A tryptophan on a β-strand, with leucine and valine side chains nearby and several aspartates around them, marks the site examined here. The target is a mycobacterial VapC family toxin from a type II toxin-antitoxin system, and the binder is a helical miniprotein of 91 residues. All structures are computed, and the effect of each sequence change is inferred from the predicted interface rather than measured.

Target sequence: MGSNGLLDTSVLFSLDEIDPDELPDSWSISAITLAEIQAGPAAAKDPVEVARRANQAHVISELVDCIPFDARAAHAYAVIYAAVIQSGRKPARRAFDLLIASCAMAEGLDLYTRNPADFRGLEELIRIVAI

Starting binder sequence: SKEEFKRGLIRTVKSIMSFIKELIEAYKKNFPEKAEKLQELYDILKDFLDKLQSGEIDDENEMFYVFMASAKIRMQAFEIKAEVEEAERRQ

Structure prediction before any mutation:
Amino acid sequence: MGSNGLLDTSVLFSLDEIDPDELPDSWSISAITLAEIQAGPAAAKDPVEVARRANQAHVISELVDCIPFDARAAHAYAVIYAAVIQSGRKPARRAFDLLIASCAMAEGLDLYTRNPADFRGLEELIRIVAI
Amino acid sequence: SKEEFKRGLIRTVKSIMSFIKELIEAYKKNFPEKAEKLQELYDILKDFLDKLQSGEIDDENEMFYVFMASAKIRMQAFEIKAEVEEAERRQ
Repeated sequence: MGSNGLLDTSVLFSLDEIDPDELPDSWSISAITLAEIQAGPAAAKDPVEVARRANQAHVISELVDCIPFDARAAHAYAVIYAAVIQSGRKPARRAFDLLIASCAMAEGLDLYTRNPADFRGLEELIRIVAI
Repeated sequence: SKEEFKRGLIRTVKSIMSFIKELIEAYKKNFPEKAEKLQELYDILKDFLDKLQSGEIDDENEMFYVFMASAKIRMQAFEIKAEVEEAERRQ
């Protein structure tokens, strides 16, 4: 049985640092990650970076399967939110990360990230794979 | 750096080509349609590799596309492998 995972935004922004063999056999991104990538050109400081980010957004939109944030993810978010509160943390600081994690939990997917600390406290709910 | 990324990308494309080649050899007798699809994917990767090695592809935007397309091809190869394993299990 092959690995199946959801890639968070940090993986896509660090592709030049990642051995492709570290990616799961099957993978997708969430709509939250896609939104972050689509917003990237507007946040860029110079025209070369605007163009680079626009190309990345275009390529990802064409080639990568995207998982919606739907009602099942919203139900998973309640469980994740409670776990963060119980850990003594403030969910608002990690809002995008928690929404991405909710998509992974709802779909039963492992969450692949460059920053496992961003998902600290959720390890019993979803499998976090640091790459 | 761009040069480190390019070297890593070449290694990646070669690794995926090797994986697909093994599947083609394994499937060409009993699953010829699957082997033909895998050959199409292999040919795309060979074209990428040739262009990376010749310098025809050297721009960061083009290399990003090659990386993502190669990653998608890898997923497609795993999907075909899973289909064959399911078909064999039902025997």

The starting binder meets the target mainly through helix 3. Its F64, Y65, F67 and M68 cover a nonpolar patch that includes target L15, W27, V59, I60 and L63, while its R74, M75 and F78 lie along target P24 to W27. From helix 1, binder F5 and T12 reach target D16 and P20. Each candidate carries replacements in the binder and is compared with the template, the best design up to that point.

Applied to the starting binder, T12D and M75L are predicted to be highly detrimental to binding. In the template, binder T12 rests on target P20, and M75 on target S26 and W27. The candidate cannot be placed reliably. Aspartate brings negative charge toward an acidic loop, and leucine lacks the reach of methionine, so either could be responsible.

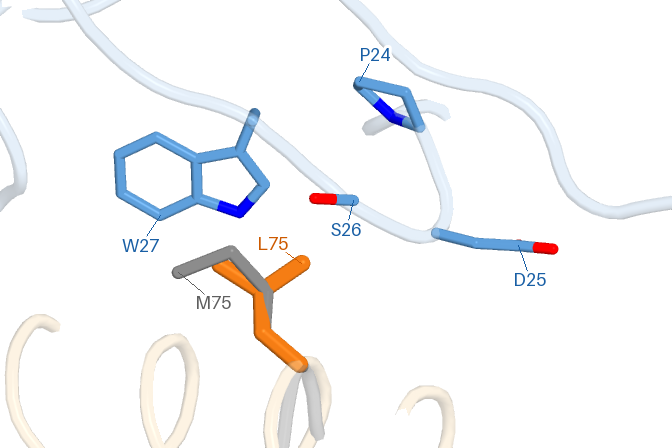
M75L, overlaid on the template pose beside target P24 to W27, with the old side chain gray, the new one orange and target residues blue. Only one of the repeated predictions is pictured each time, with dashes for its possible hydrogen bonds; only those that persist from model to model count as bonds in the text.

In the M68I variant, predicted recognition of the target improves. The methionine packs against target L15, W27 and V59, whereas the isoleucine sits on V59 and L63. Binder K72 and R74 also gain hydrogen bonds to the backbone of target L63 and L23, respectively. The shorter, branched side chain may let helix 3 settle more closely. This candidate becomes the template.

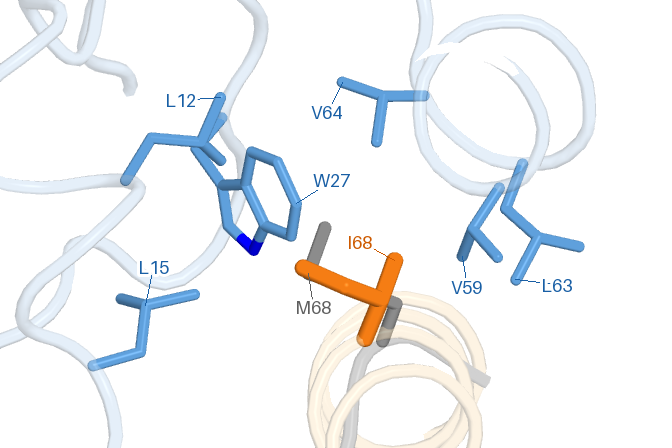
M68I among target L15, W27, V59 and L63.

When F67Y and R74M are applied, contact with the target should weaken sharply. Binder F67 lies against target L15 and D16, and R74 packs on target P20 while hydrogen bonding to the backbone of P20, L23 and P24. No dependable pose emerges. Methionine cannot donate those bonds, which is a plausible cause, although the added tyrosine hydroxyl may contribute.

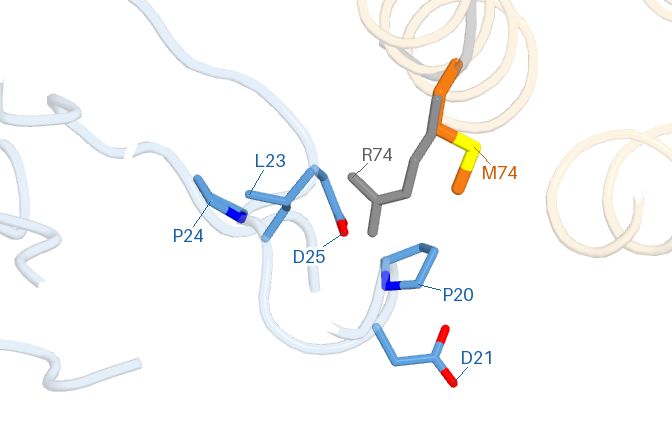
R74M, overlaid on the template pose, with target P20, L23 and P24.

With A69E alone, the binder is expected to hold the target far more loosely. The alanine only grazes target L63, yet the glutamate variant has no well-defined placement. So slight a contact does not explain the loss. There may be little room here for a longer, charged side chain next to a hydrophobic surface.

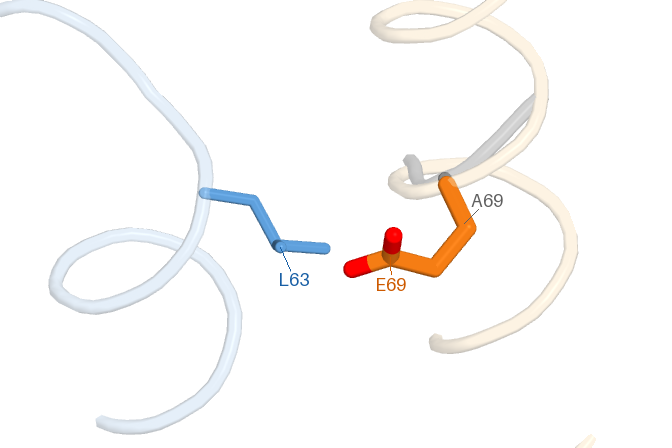
A69E, overlaid on the template pose, near target L63.

Together, G8A, Y65H and F67S are predicted to be very damaging to binding. Binder G8 lies at the fringe of target D16, Y65 covers target V59 and L63, and F67 covers target L15 and D16. The candidate's position is uncertain. Exchanging both aromatic residues for smaller, polar ones probably strips away nonpolar packing, but the individual effects are unresolved.

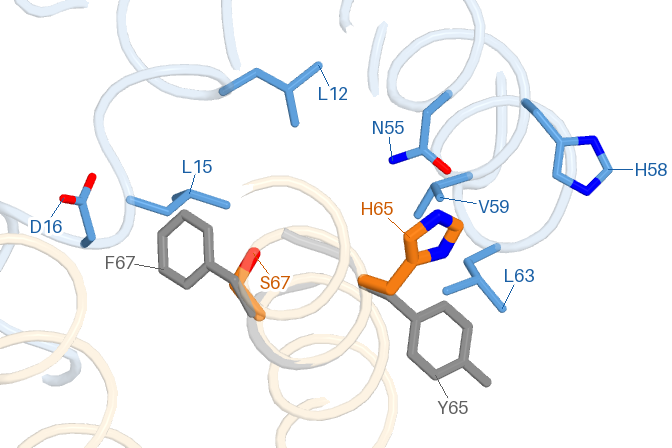
Y65H and F67S, overlaid on the template pose, with target L15, D16, V59 and L63.

In the variant carrying F19L and A71H, modelled recognition is far better than in the template. Binder position 19 makes no persistent target contact with either side chain. At position 71, alanine touches only target W27, while histidine packs on both L15 and W27. Binder N61 gains a backbone hydrogen bond to target N55, and T12 loses its contact with target P20. The ring plausibly fills space that alanine leaves empty, though an indirect effect of F19L cannot be excluded. Both replacements enter the template.

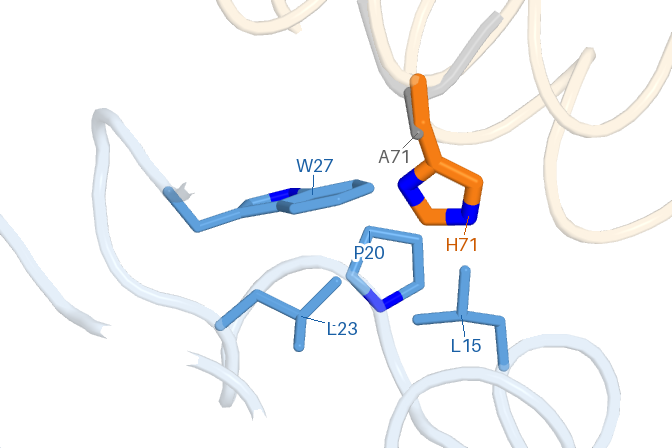
A71H with target L15, P20, L23 and W27.

When F5D, A69T and R74K are introduced, the predicted interaction weakens greatly. Binder F5 packs on target D16, and the aspartate puts a like charge beside it. Threonine at 69, like alanine, hardly meets target L63. Lysine at 74 keeps the hydrogen bond to the backbone of target P20 but loses those to L23 and P24, along with the packing on P20. Both charge repulsion and the loss of arginine's broad donor group may matter.

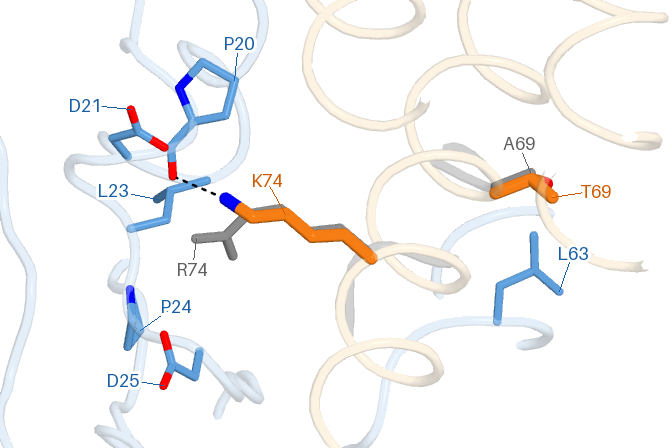
R74K and A69T, with target P20, L23, P24 and L63.

A binder with E60Q, F64L and K72Y is expected to bind much less tightly. In the template, E60 skims target R52, F64 spans target Q56, V59 and I60, and K72 packs on target L63 and hydrogen bonds to its backbone. The candidate yields no trustworthy pose. Leucine offers less surface than phenylalanine and tyrosine removes the lysine amine, but neither change is tested alone.

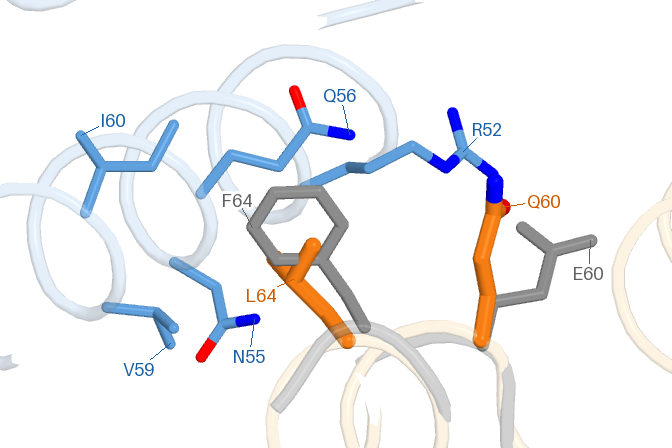
F64L and E60Q, overlaid on the template pose, with target R52, Q56, V59 and I60.

Applied to the template, F64Q, F78M and A82K are predicted to impair binding severely. Binder F64 sits on the target helix bearing V59 and I60, F78 lies over target D25, and A82 makes marginal contact with target M1. The placement is again unreliable. A polar amide seems a poor match for valine and isoleucine, although the other replacements may share the responsibility.

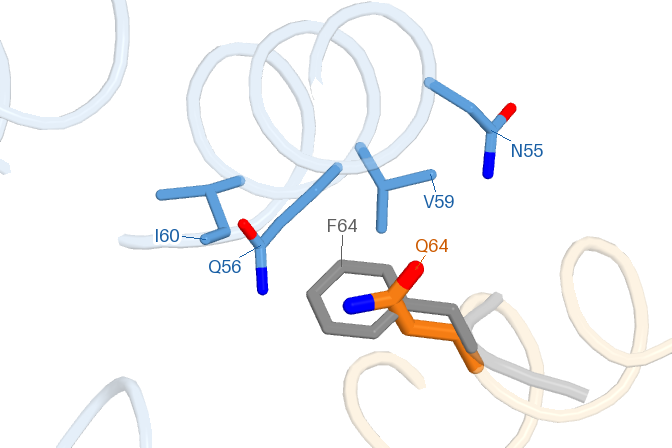
F64Q facing target Q56, V59 and I60.

In the Y65V and K72I variant, computed recognition is poorer than in the template. Binder Y65 packs on target V59 and L63, whereas valine only brushes V59. Isoleucine at 72 scarcely reaches target L63 and cannot make the lysine's hydrogen bond to its backbone. Both new side chains are hydrophobic, but they appear too short to cover this end of the patch.

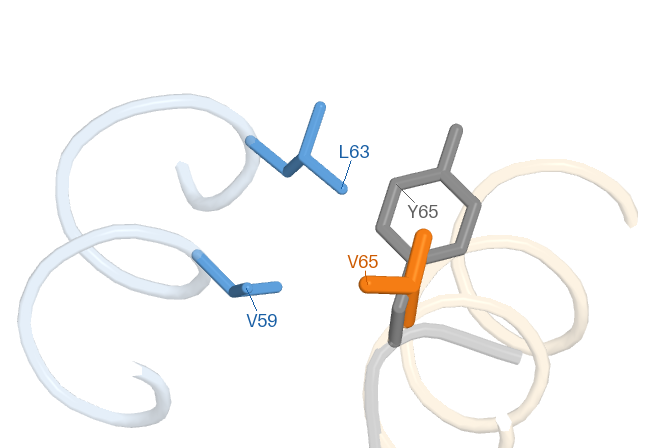
Y65V beside target V59 and L63.

When R74L is applied alone, association with the target should weaken drastically. The arginine hydrogen bonds to the backbone of target P20, L23 and P24, and with leucine the model finds no convincing arrangement. This candidate isolates position 74 and suggests that the loop's carbonyl oxygens need a donor, which a hydrocarbon side chain cannot supply.

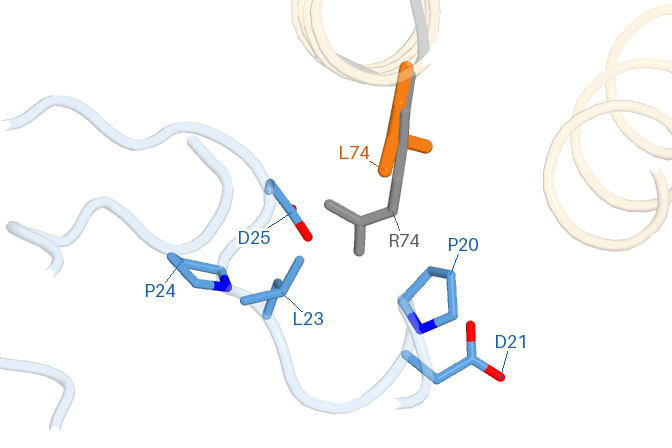
R74L, overlaid on the template pose, at the target loop from P20 to D25.

With N61L and H71R, binding is expected to be far looser. Binder N61 packs on target N55 and makes a backbone hydrogen bond with it, while H71 lies against target L15 and W27. No reliable complex is obtained. A long, charged arginine may fit poorly in the space that holds the compact ring, but its effect cannot be separated from that of N61L.

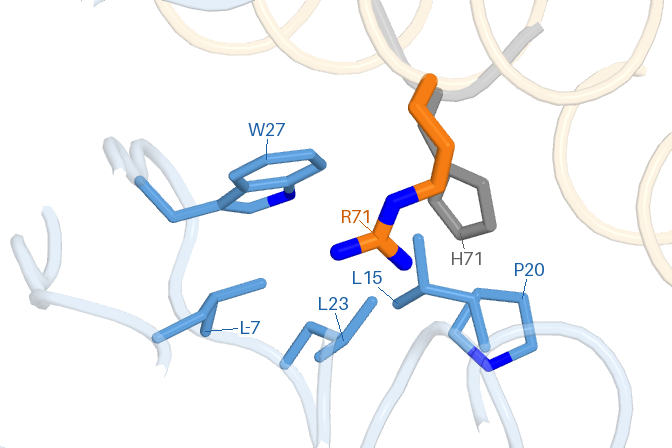
H71R, overlaid on the template pose, with target L15, P20, L23 and W27.

On its own, R74V is predicted to be strongly detrimental to binding. The binder's pose becomes uncertain, as it does with leucine. Valine has neither the length to reach the target loop nor a donor for the backbone of P20, L23 and P24, which supports the same interpretation.

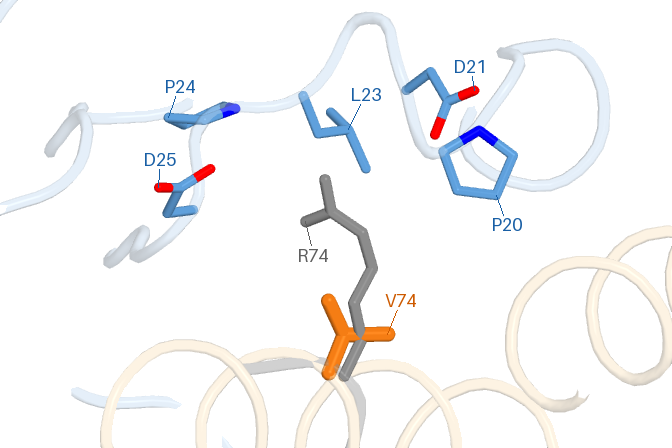
R74V, overlaid on the template pose, with target P20, L23 and P24.

In the F67P variant, predicted recognition declines. The phenylalanine packs on target L15 and D16, which proline only grazes. Binder I16 and H71 gain packing on target P20, and H71 hydrogen bonds to the backbone of target L15, but binder N61 loses its hydrogen bond with target N55. The new contacts apparently do not offset the reduced cover of L15, and proline may also strain helix 3.

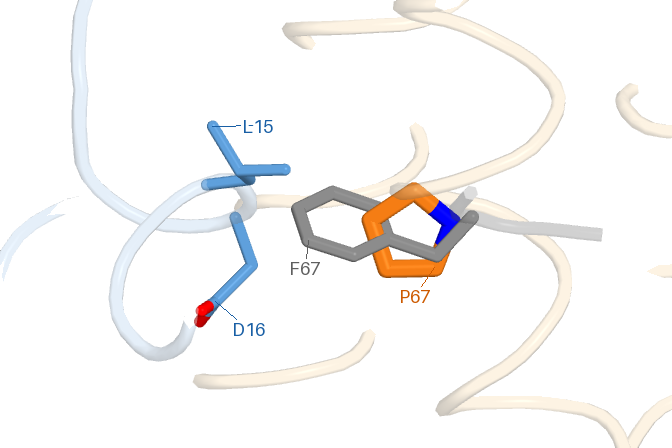
F67P next to target L15 and D16.

When F5Y, E60L and R74M are combined, the modelled interaction weakens substantially. The template's F5 rests on target D16, E60 is at the edge of target R52, and R74 bonds to the target loop from P20 to P24. The candidate has no credible pose. Loss of the arginine is the likeliest cause, given the single replacements at 74, and it obscures any effect of the other changes.

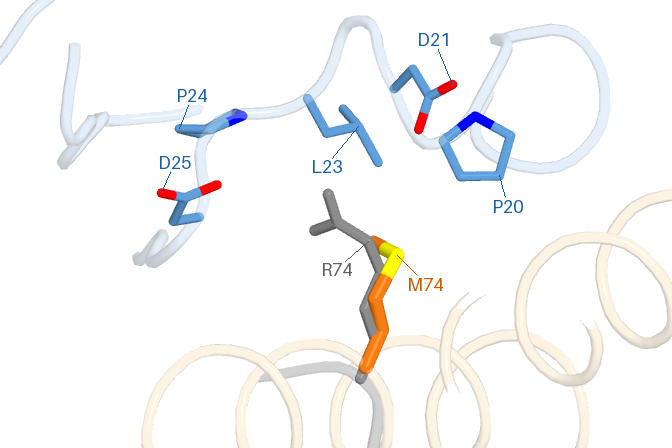
R74M with target P20, L23 and P24.

A binder carrying G8R, Y65F and F78K is expected to bind more loosely than the template. Where G8 is only just in contact with target D16, arginine forms a salt bridge with target E17. Phenylalanine at 65 preserves the packing on target V59 and L63, and lysine at 78 keeps the packing on target D25 while adding a salt bridge to it. These contacts do not explain the decline, though exposed ion pairs often contribute little because they compete with water.

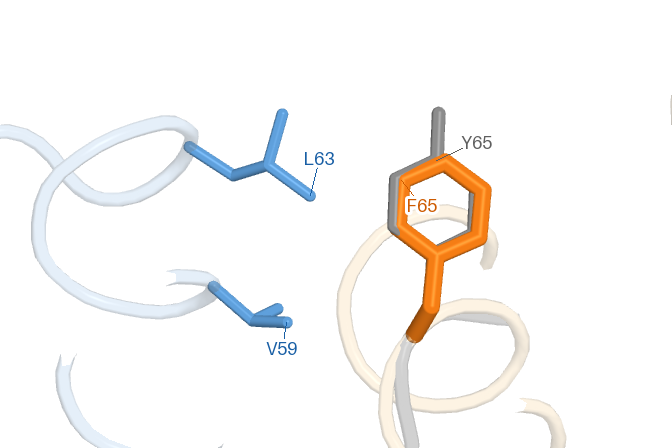
Y65F against target V59 and L63.

Applied together, F5Y, N61D and F67L are predicted to benefit binding. Tyrosine at 5 retains the packing on target D16, aspartate at 61 stays on target N55 without the backbone hydrogen bond, and leucine at 67 still covers target L15 and D16. Binder S15, I16 and H71 all gain contact with target P20. Similar gains near P20 accompany F67P, so a smaller residue at 67 may let the binder approach this loop, with leucine preserving the packing that proline gives up. No single replacement can be credited, and all three pass into the template.

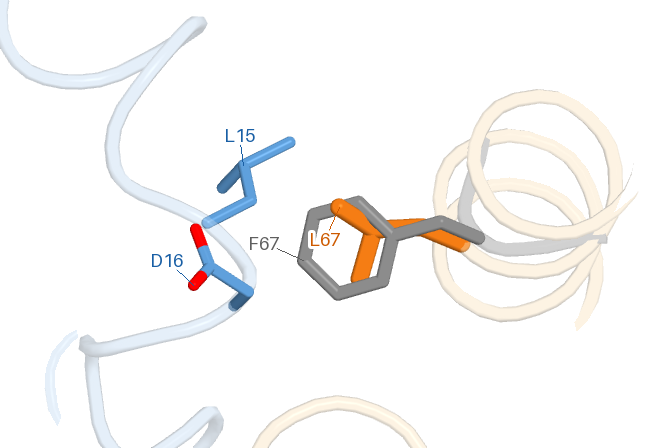
F67L beside target L15 and D16.

In the variant with Y5K, I16L and I68E, recognition is predicted to be much poorer. Binder Y5 packs on target D16, I16 on target P20, and I68 on target V59 and L63. The candidate cannot be positioned with any certainty. Burying a glutamate against valine and leucine is the most evident liability, although it is not tested separately.

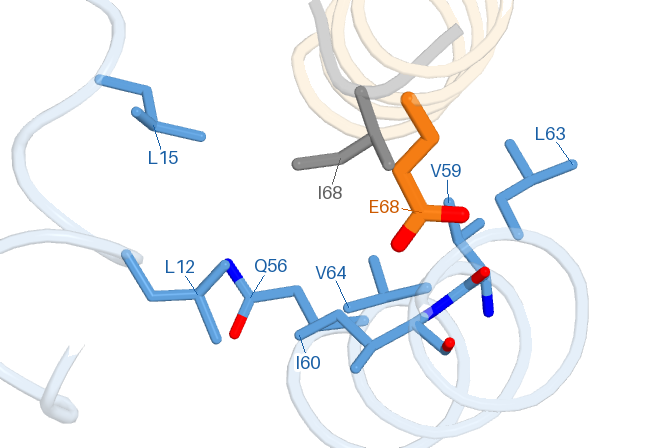
I68E, overlaid on the template pose, among target L15, V59, I60 and L63.

The best design overall carries F5Y, F19L, N61D, F67L, M68I and A71H. Its interface is modelled with confidence, and its predicted binding is far better than that of the starting binder.

Final binder sequence: SKEEYKRGLIRTVKSIMSLIKELIEAYKKNFPEKAEKLQELYDILKDFLDKLQSGEIDDEDEMFYVLIASHKIRMQAFEIKAEVEEAERRQ

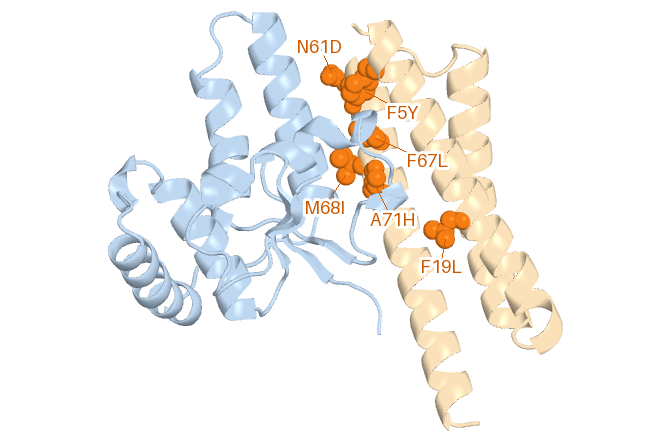
The final complex, with the target pale blue, the binder pale orange and side chains that differ from the start as orange spheres.

For this target, the predictions favor a helix with a hydrophobic core of contacts and hydrogen bond donors toward one end. Binder F64 covers target F13, Q56, V59 and I60, an aromatic residue at 65 and isoleucine at 68 cover target V59 and L63, and leucine at 67 covers target L15. Histidine at 71 fits among target L15, P20 and W27. Arginine at 74 is the clearest requirement, bonding to the backbone of target P20, L23 and P24, and every candidate that replaces it fares far worse. Binder K72 makes a similar bond to target L63. Binder Y5, S15, I16, D61, M75 and F78 complete the rim, although their individual contributions are not isolated.

The predictions disfavor aliphatic residues at binder position 74, proline at 67 and glutamate at 69, where alanine is preferred. Combined replacements suggest, less firmly, avoiding polar or charged side chains at 64 and 68, short ones at 65 and 72, and acidic ones facing target D16 or the P20 loop. Added salt bridges at the rim bring no predicted gain in the candidate that forms them.